Nanobody edits against Anaerobiospirillum HPr

The target was the phosphocarrier protein HPr from Anaerobiospirillum.

Target sequence: MIEVTYKLTDPRGMHARPAGQLVKVLSGFKSSVQLGSGANRVDGKRLLAVMKLAMQQGDDLTLVFEGEDEAEAAKTAEEFLKQNL

Starting nanobody (VHH), numbered sequentially along the chain: DVQLVESGGGLVQAGGSLRLSCAASGFTFSDYNMYWGRQAPGKGREWVSGISHDGLMTAYASSVKGRFTISRDNAKNTLYLQMNNLKPEDTALYYCVKGDRKRRPVYGPDLASAYWGQGTQVTVSS

All structures and effects on binding described here were computed, and none was measured in an experiment.

Trial 1 made the edit M57I in CDR2, and predicted binding was weaker than for the starting design. The binder's Met57 had rested against target Val4 and Tyr6 on a strand and Glu78 on a helix. The isoleucine variant could not be placed on the target with confidence. A shorter, β-branched side chain may have been less able to span strand and helix. The starting design remained the current lead.

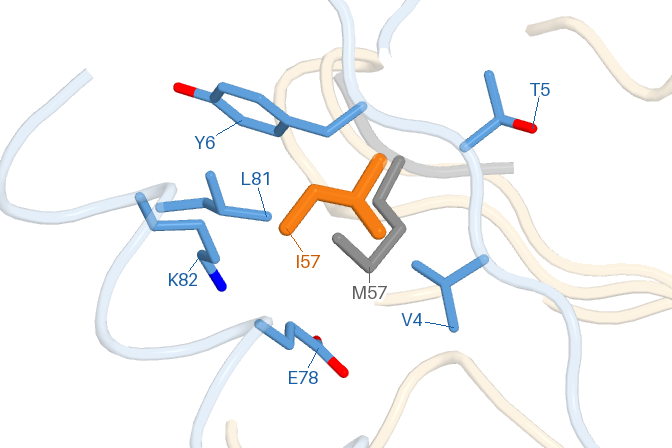
M57I is shown near target Val4, Tyr6 and Glu78, with the old side chain in gray, the new one in orange and target residues in blue. In every panel, a dashed line is a polar contact in that particular model; the description keeps to bonds found in a majority of the models.

Trial 2, V106L in CDR3, was inferior to the current lead by the score. Binder Val106 had only grazed target Glu78, and the leucine variant gave no reliable binding arrangement. So light an original contact did not explain the loss.

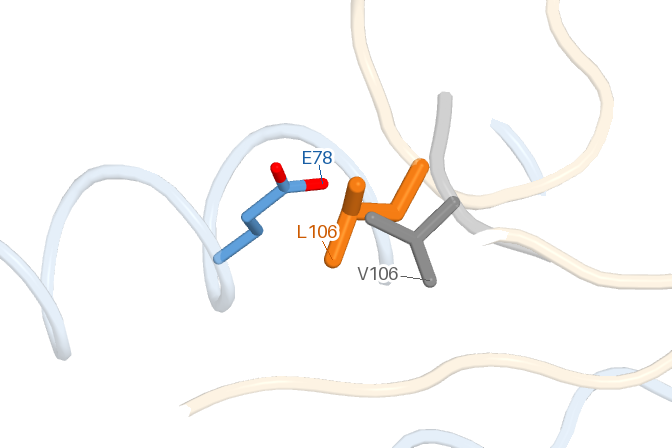
V106L is shown beside target Glu78.

In trial 3, M57K was predicted to be damaging. Methionine's packing against target Val4, Tyr6 and Glu78 gave way to an uncertain model of the complex. Lysine could in principle have paired with the glutamate, but the cost of placing a charge beside valine and tyrosine probably outweighed any attraction.

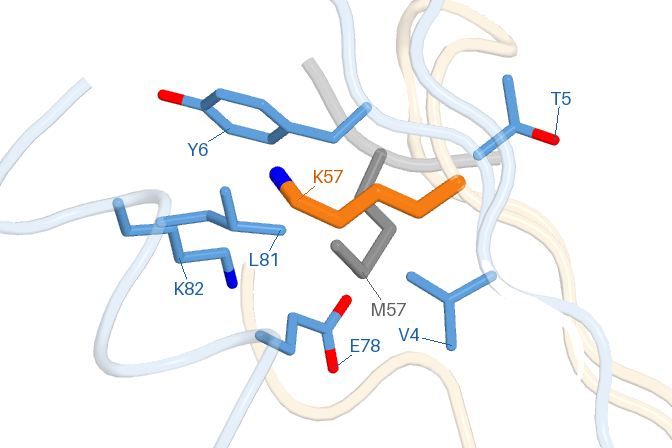
M57K is shown with target Val4, Tyr6, Glu78 and Lys82.

Trial 4 tested M57S, which reduced predicted binding. No dependable position on the target emerged for this variant. Serine is small and polar, and presumably could not cover the surface that methionine had occupied between target Val4, Tyr6 and Glu78.

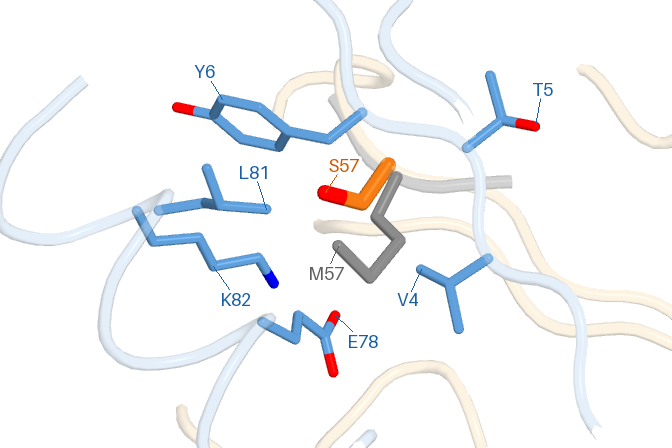
M57S is shown with target Val4, Tyr6, Glu78 and Leu81.

The variant in trial 5, L56G, was expected to be a weaker binder. Leu56 of CDR2 had lain against target Tyr6, Lys7 and Thr9, with a backbone-to-backbone hydrogen bond to Lys7. With glycine, the binder's placement was uncertain. Removing the side chain would have sacrificed packing and may also have loosened the backbone that paired with the target strand.

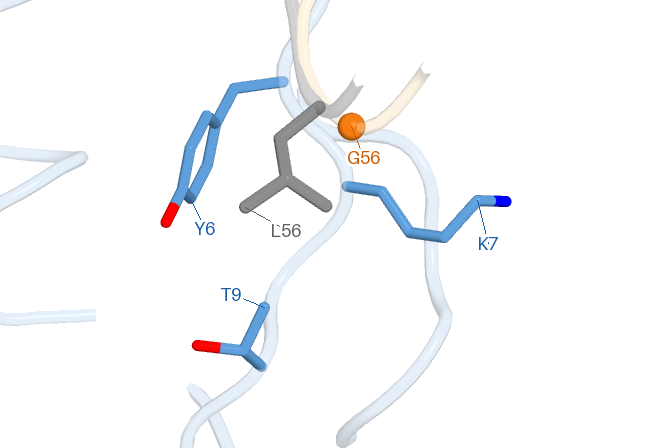
L56G is shown with target Tyr6, Lys7 and Thr9.

Trial 6 introduced V106P, and predicted binding was weaker. Valine's faint contact with target Glu78 offered little explanation, and the proline variant had no trustworthy bound model. Since leucine had also fared worse, binder position 106 may have mattered through the shape of CDR3.

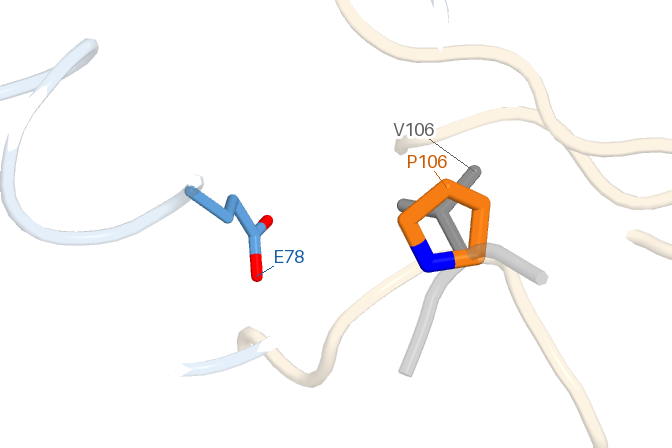
V106P is shown next to target Glu78.

Trial 7, D54H in CDR2, was inferior by the score. Binder Asp54 had made no persistent contact with the target, and the histidine variant could not be positioned reliably. The contacts left this result unexplained.

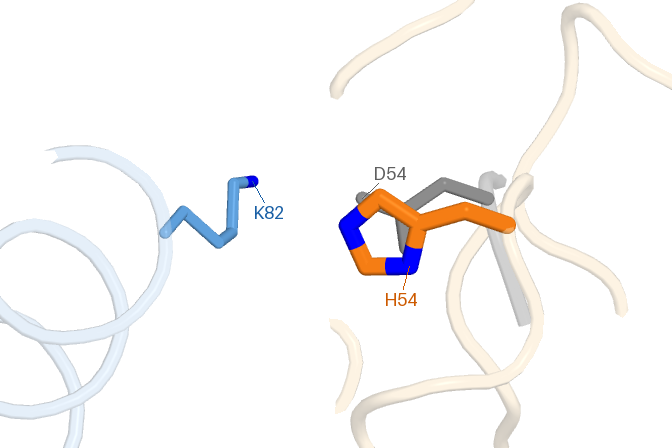
D54H is shown with target Lys82.

For trial 8 the edit was A59K, and predicted binding was reduced. Ala59 of CDR2 had sat against target Val4, whereas the lysine variant had no well-defined placement. A charged side chain was plausibly a poor partner for that nonpolar spot. The starting design was still the current lead.

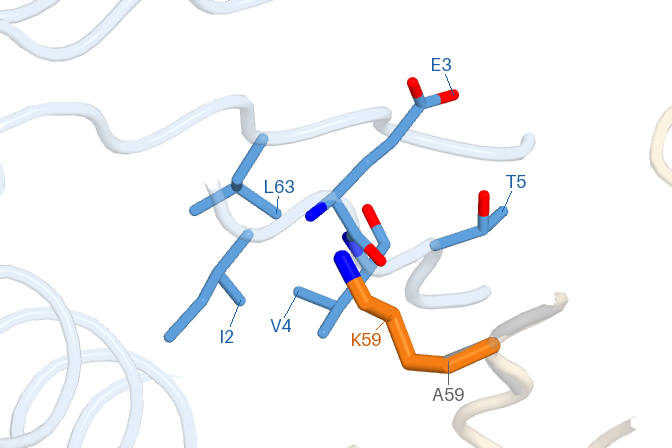
A59K is shown laid onto the earlier design's pose, with target Ile2, Glu3, Val4, Thr5 and Leu63.

In trial 9, A59Y was predicted to be tolerated, ranking about level with the current lead. Tyrosine leaned on target Val4 as alanine had, and binder Tyr107 picked up a contact with target Ala71. The fit of a large ring suggested that lysine's difficulty had been charge more than size. The edit brought no clear gain and was not kept.

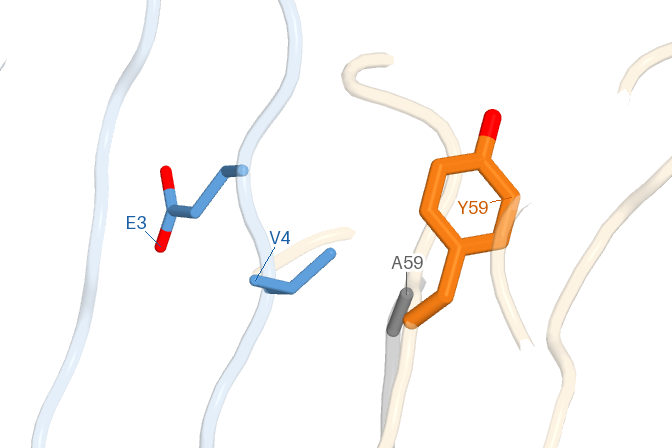
A59Y is shown with target Glu3 and Val4.

Trial 10 made Y107S in CDR3, and predicted binding improved. Tyrosine had packed against target Ile2 and Val4. Serine instead hydrogen-bonded to target Glu78 through both its backbone and its side chain. Elsewhere, binder Met57 reached target Lys82, binder Tyr60 formed a backbone-to-backbone hydrogen bond with target Glu3, and binder Ser62 met target Met1, while binder Leu56 lost contact with target Tyr6 and Thr9. A small hydroxyl side chain suits a carboxylate, and removing the ring may have let the binder pair along more of the target strand. The Y107S design became the current lead.

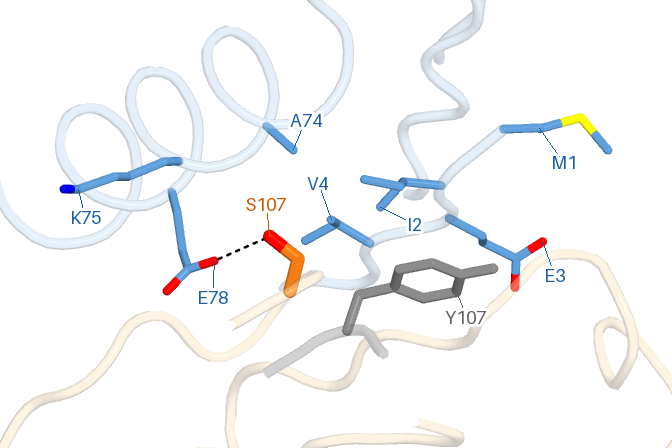
Y107S is shown with target Ile2, Val4 and Glu78.

Trial 11 added L56P to that design, and predicted binding was far weaker. Binder Leu56 had touched target Lys7 and hydrogen-bonded to its backbone, but the proline variant yielded no credible complex. Proline lacks an amide hydrogen and restricts the backbone, so it probably disrupted the strand pairing. Glycine, also a poor strand former, fitted the same reading.

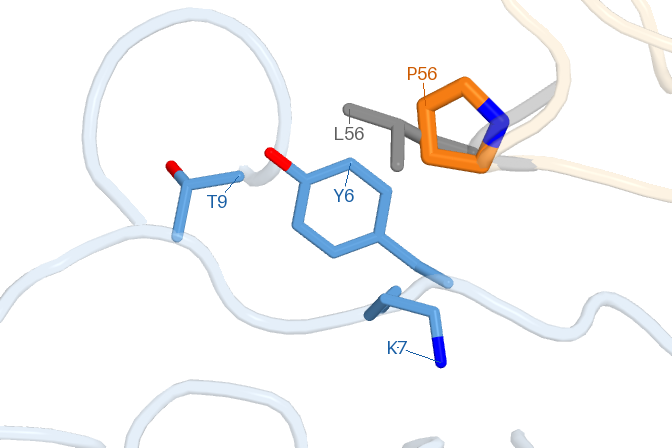
L56P is shown alongside target Tyr6, Lys7 and Thr9.

With T58E in trial 12, predicted binding was essentially unchanged. Glutamate at this CDR2 position preserved threonine's backbone-to-backbone hydrogen bond with target Thr5. The interaction ran through the main chain, which likely explained why a longer, charged side chain was accepted. The edit was not carried forward.

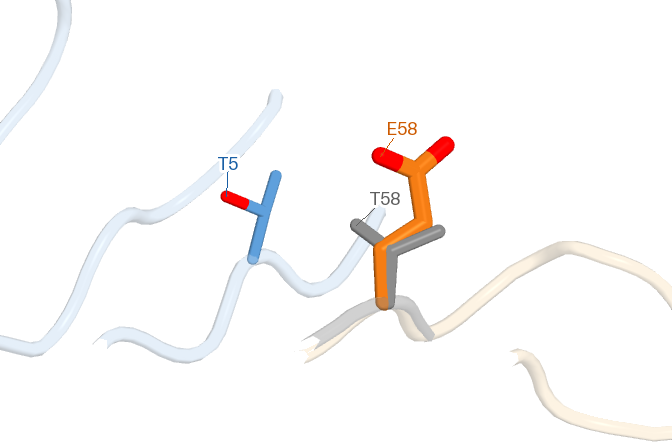
T58E is shown with target Thr5.

Trial 13, M57L, was inferior to the current lead by the score. Leucine met the same target residues as methionine, namely Val4, Tyr6, Glu78 and Lys82, and binder Leu56 regained its contact with target Tyr6. The contacts alone therefore did not account for the drop. Taken with the isoleucine, lysine and serine results, it suggested a preference for a side chain that was at once long, unbranched and nonpolar.

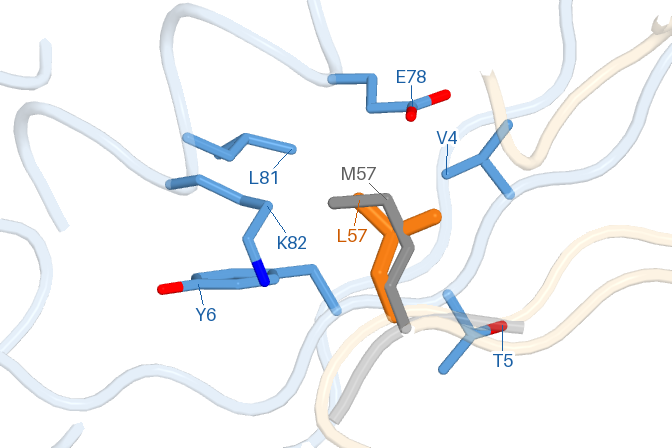
M57L is shown among target Val4, Tyr6, Glu78 and Lys82.

In trial 14, T58A was predicted to be advantageous. Alanine kept the main-chain hydrogen bond with target Thr5, just as threonine and glutamate had, and no new contact explained the gain. Threonine's hydroxyl was apparently dispensable here. The edit was retained, making T58A/Y107S the current lead.

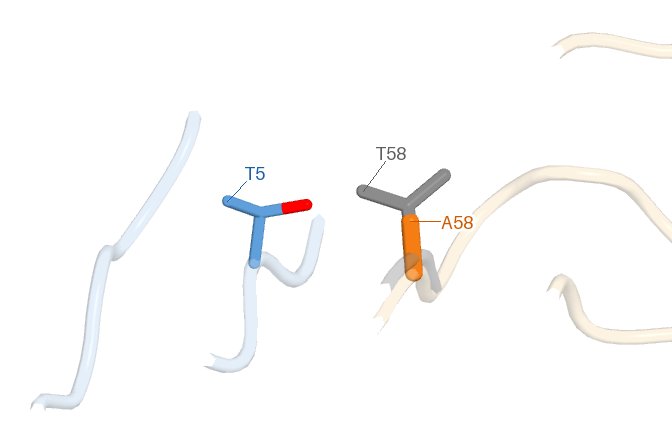
T58A is shown beside target Thr5.

Trial 15 tested S107R, and the variant was expected to be a much weaker binder. Binder Ser107 had held target Glu78 through backbone and side-chain hydrogen bonds, while the arginine variant could not be confidently placed. Although its charge complemented glutamate, arginine was probably too long for the close approach that serine allowed.

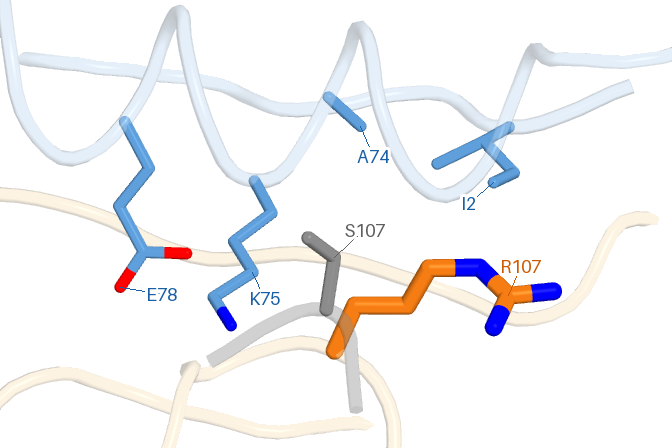
S107R is shown with target Ile2, Ala74, Lys75 and Glu78.

Trial 16 introduced P105H in CDR3, and predicted binding was far stronger. Proline had contacted only target Lys75. Histidine lay against Lys75, Glu78 and Glu79 of the target helix and hydrogen-bonded to Glu79. The backbone of binder Arg104 also gained a hydrogen bond to target Lys82, and binder Tyr60 settled against target Glu3, although binder Val106 lost its packing against target Glu78. The imidazole ring offered both a broad surface and a polar group, which appeared to suit this charged helix face. Removing proline may also have freed the loop to adjust. T58A/P105H/Y107S became the current lead.

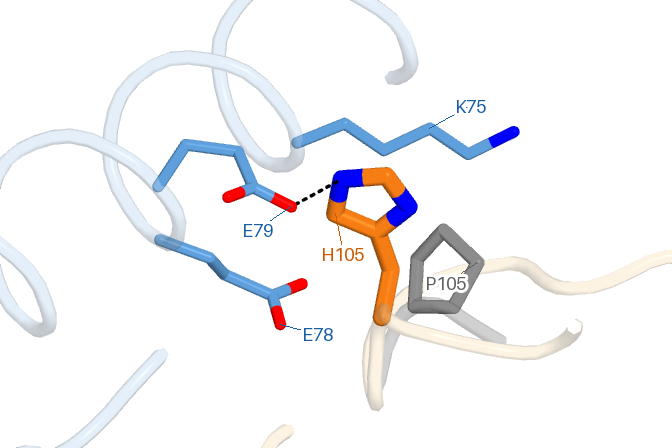
P105H is shown with target Lys75, Glu78 and Glu79.

In trial 17, S107H greatly reduced predicted binding. Histidine packed against target Ile2, Ala74 and Lys75, and hydrogen-bonded to target Glu78 and the backbone of target Ala71. However, the bond from the binder's backbone at position 107 to target Glu78 disappeared, as did the main-chain pairing of binder Ser62 with target Met1. Like tyrosine and arginine, histidine may have been too bulky for the binder to seat closely, and its added contacts did not compensate. The edit was dropped.

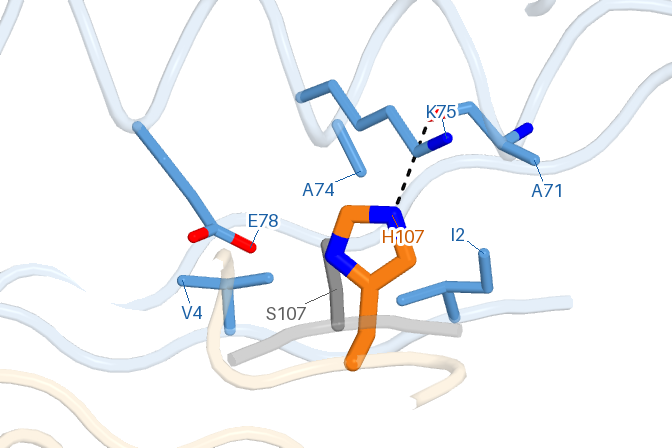
S107H is shown with target Ile2, Ala71, Ala74, Lys75 and Glu78.

The best design overall carried T58A/P105H/Y107S. It was far superior to the starting design by the score, and its interface was modelled with confidence.

Final sequence: DVQLVESGGGLVQAGGSLRLSCAASGFTFSDYNMYWGRQAPGKGREWVSGISHDGLMAAYASSVKGRFTISRDNAKNTLYLQMNNLKPEDTALYYCVKGDRKRRHVSGPDLASAYWGQGTQVTVSS

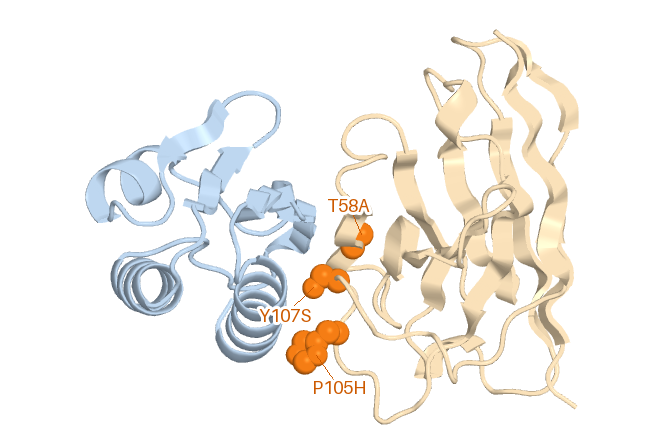
The final complex is shown with the target in pale blue, the binder in pale orange and the side chains changed by T58A/P105H/Y107S as orange spheres.

The predictions favored a binder that paired with the target's N-terminal strand while holding the neighboring helix. Binder Leu56, Ala58, Tyr60 and Ser62 made backbone hydrogen bonds with target Lys7, Thr5, Glu3 and Met1, respectively, and framework Lys65 rested against target Met1, Glu3 and Val64. Binder Met57 bridged Val4 and Tyr6 of the target strand to Glu78, Leu81 and Lys82 of the target helix, and was preferred over every replacement tried, even leucine. Binder position 58 did best with alanine, while position 59 accepted alanine or tyrosine against target Val4.

Along the helix, the predictions favored hydrogen bonding from CDR3: histidine at position 105 for target Glu79, a small serine at 107 for target Glu78, and the backbones of Arg104 and Val106 for target Lys82 and Glu78, respectively. In the binder they disfavored glycine or proline at 56, lysine at 57 or 59, and bulky side chains at 107. They also favored keeping binder Asp54 and Val106 over the substitutions tried, for reasons the contacts did not reveal.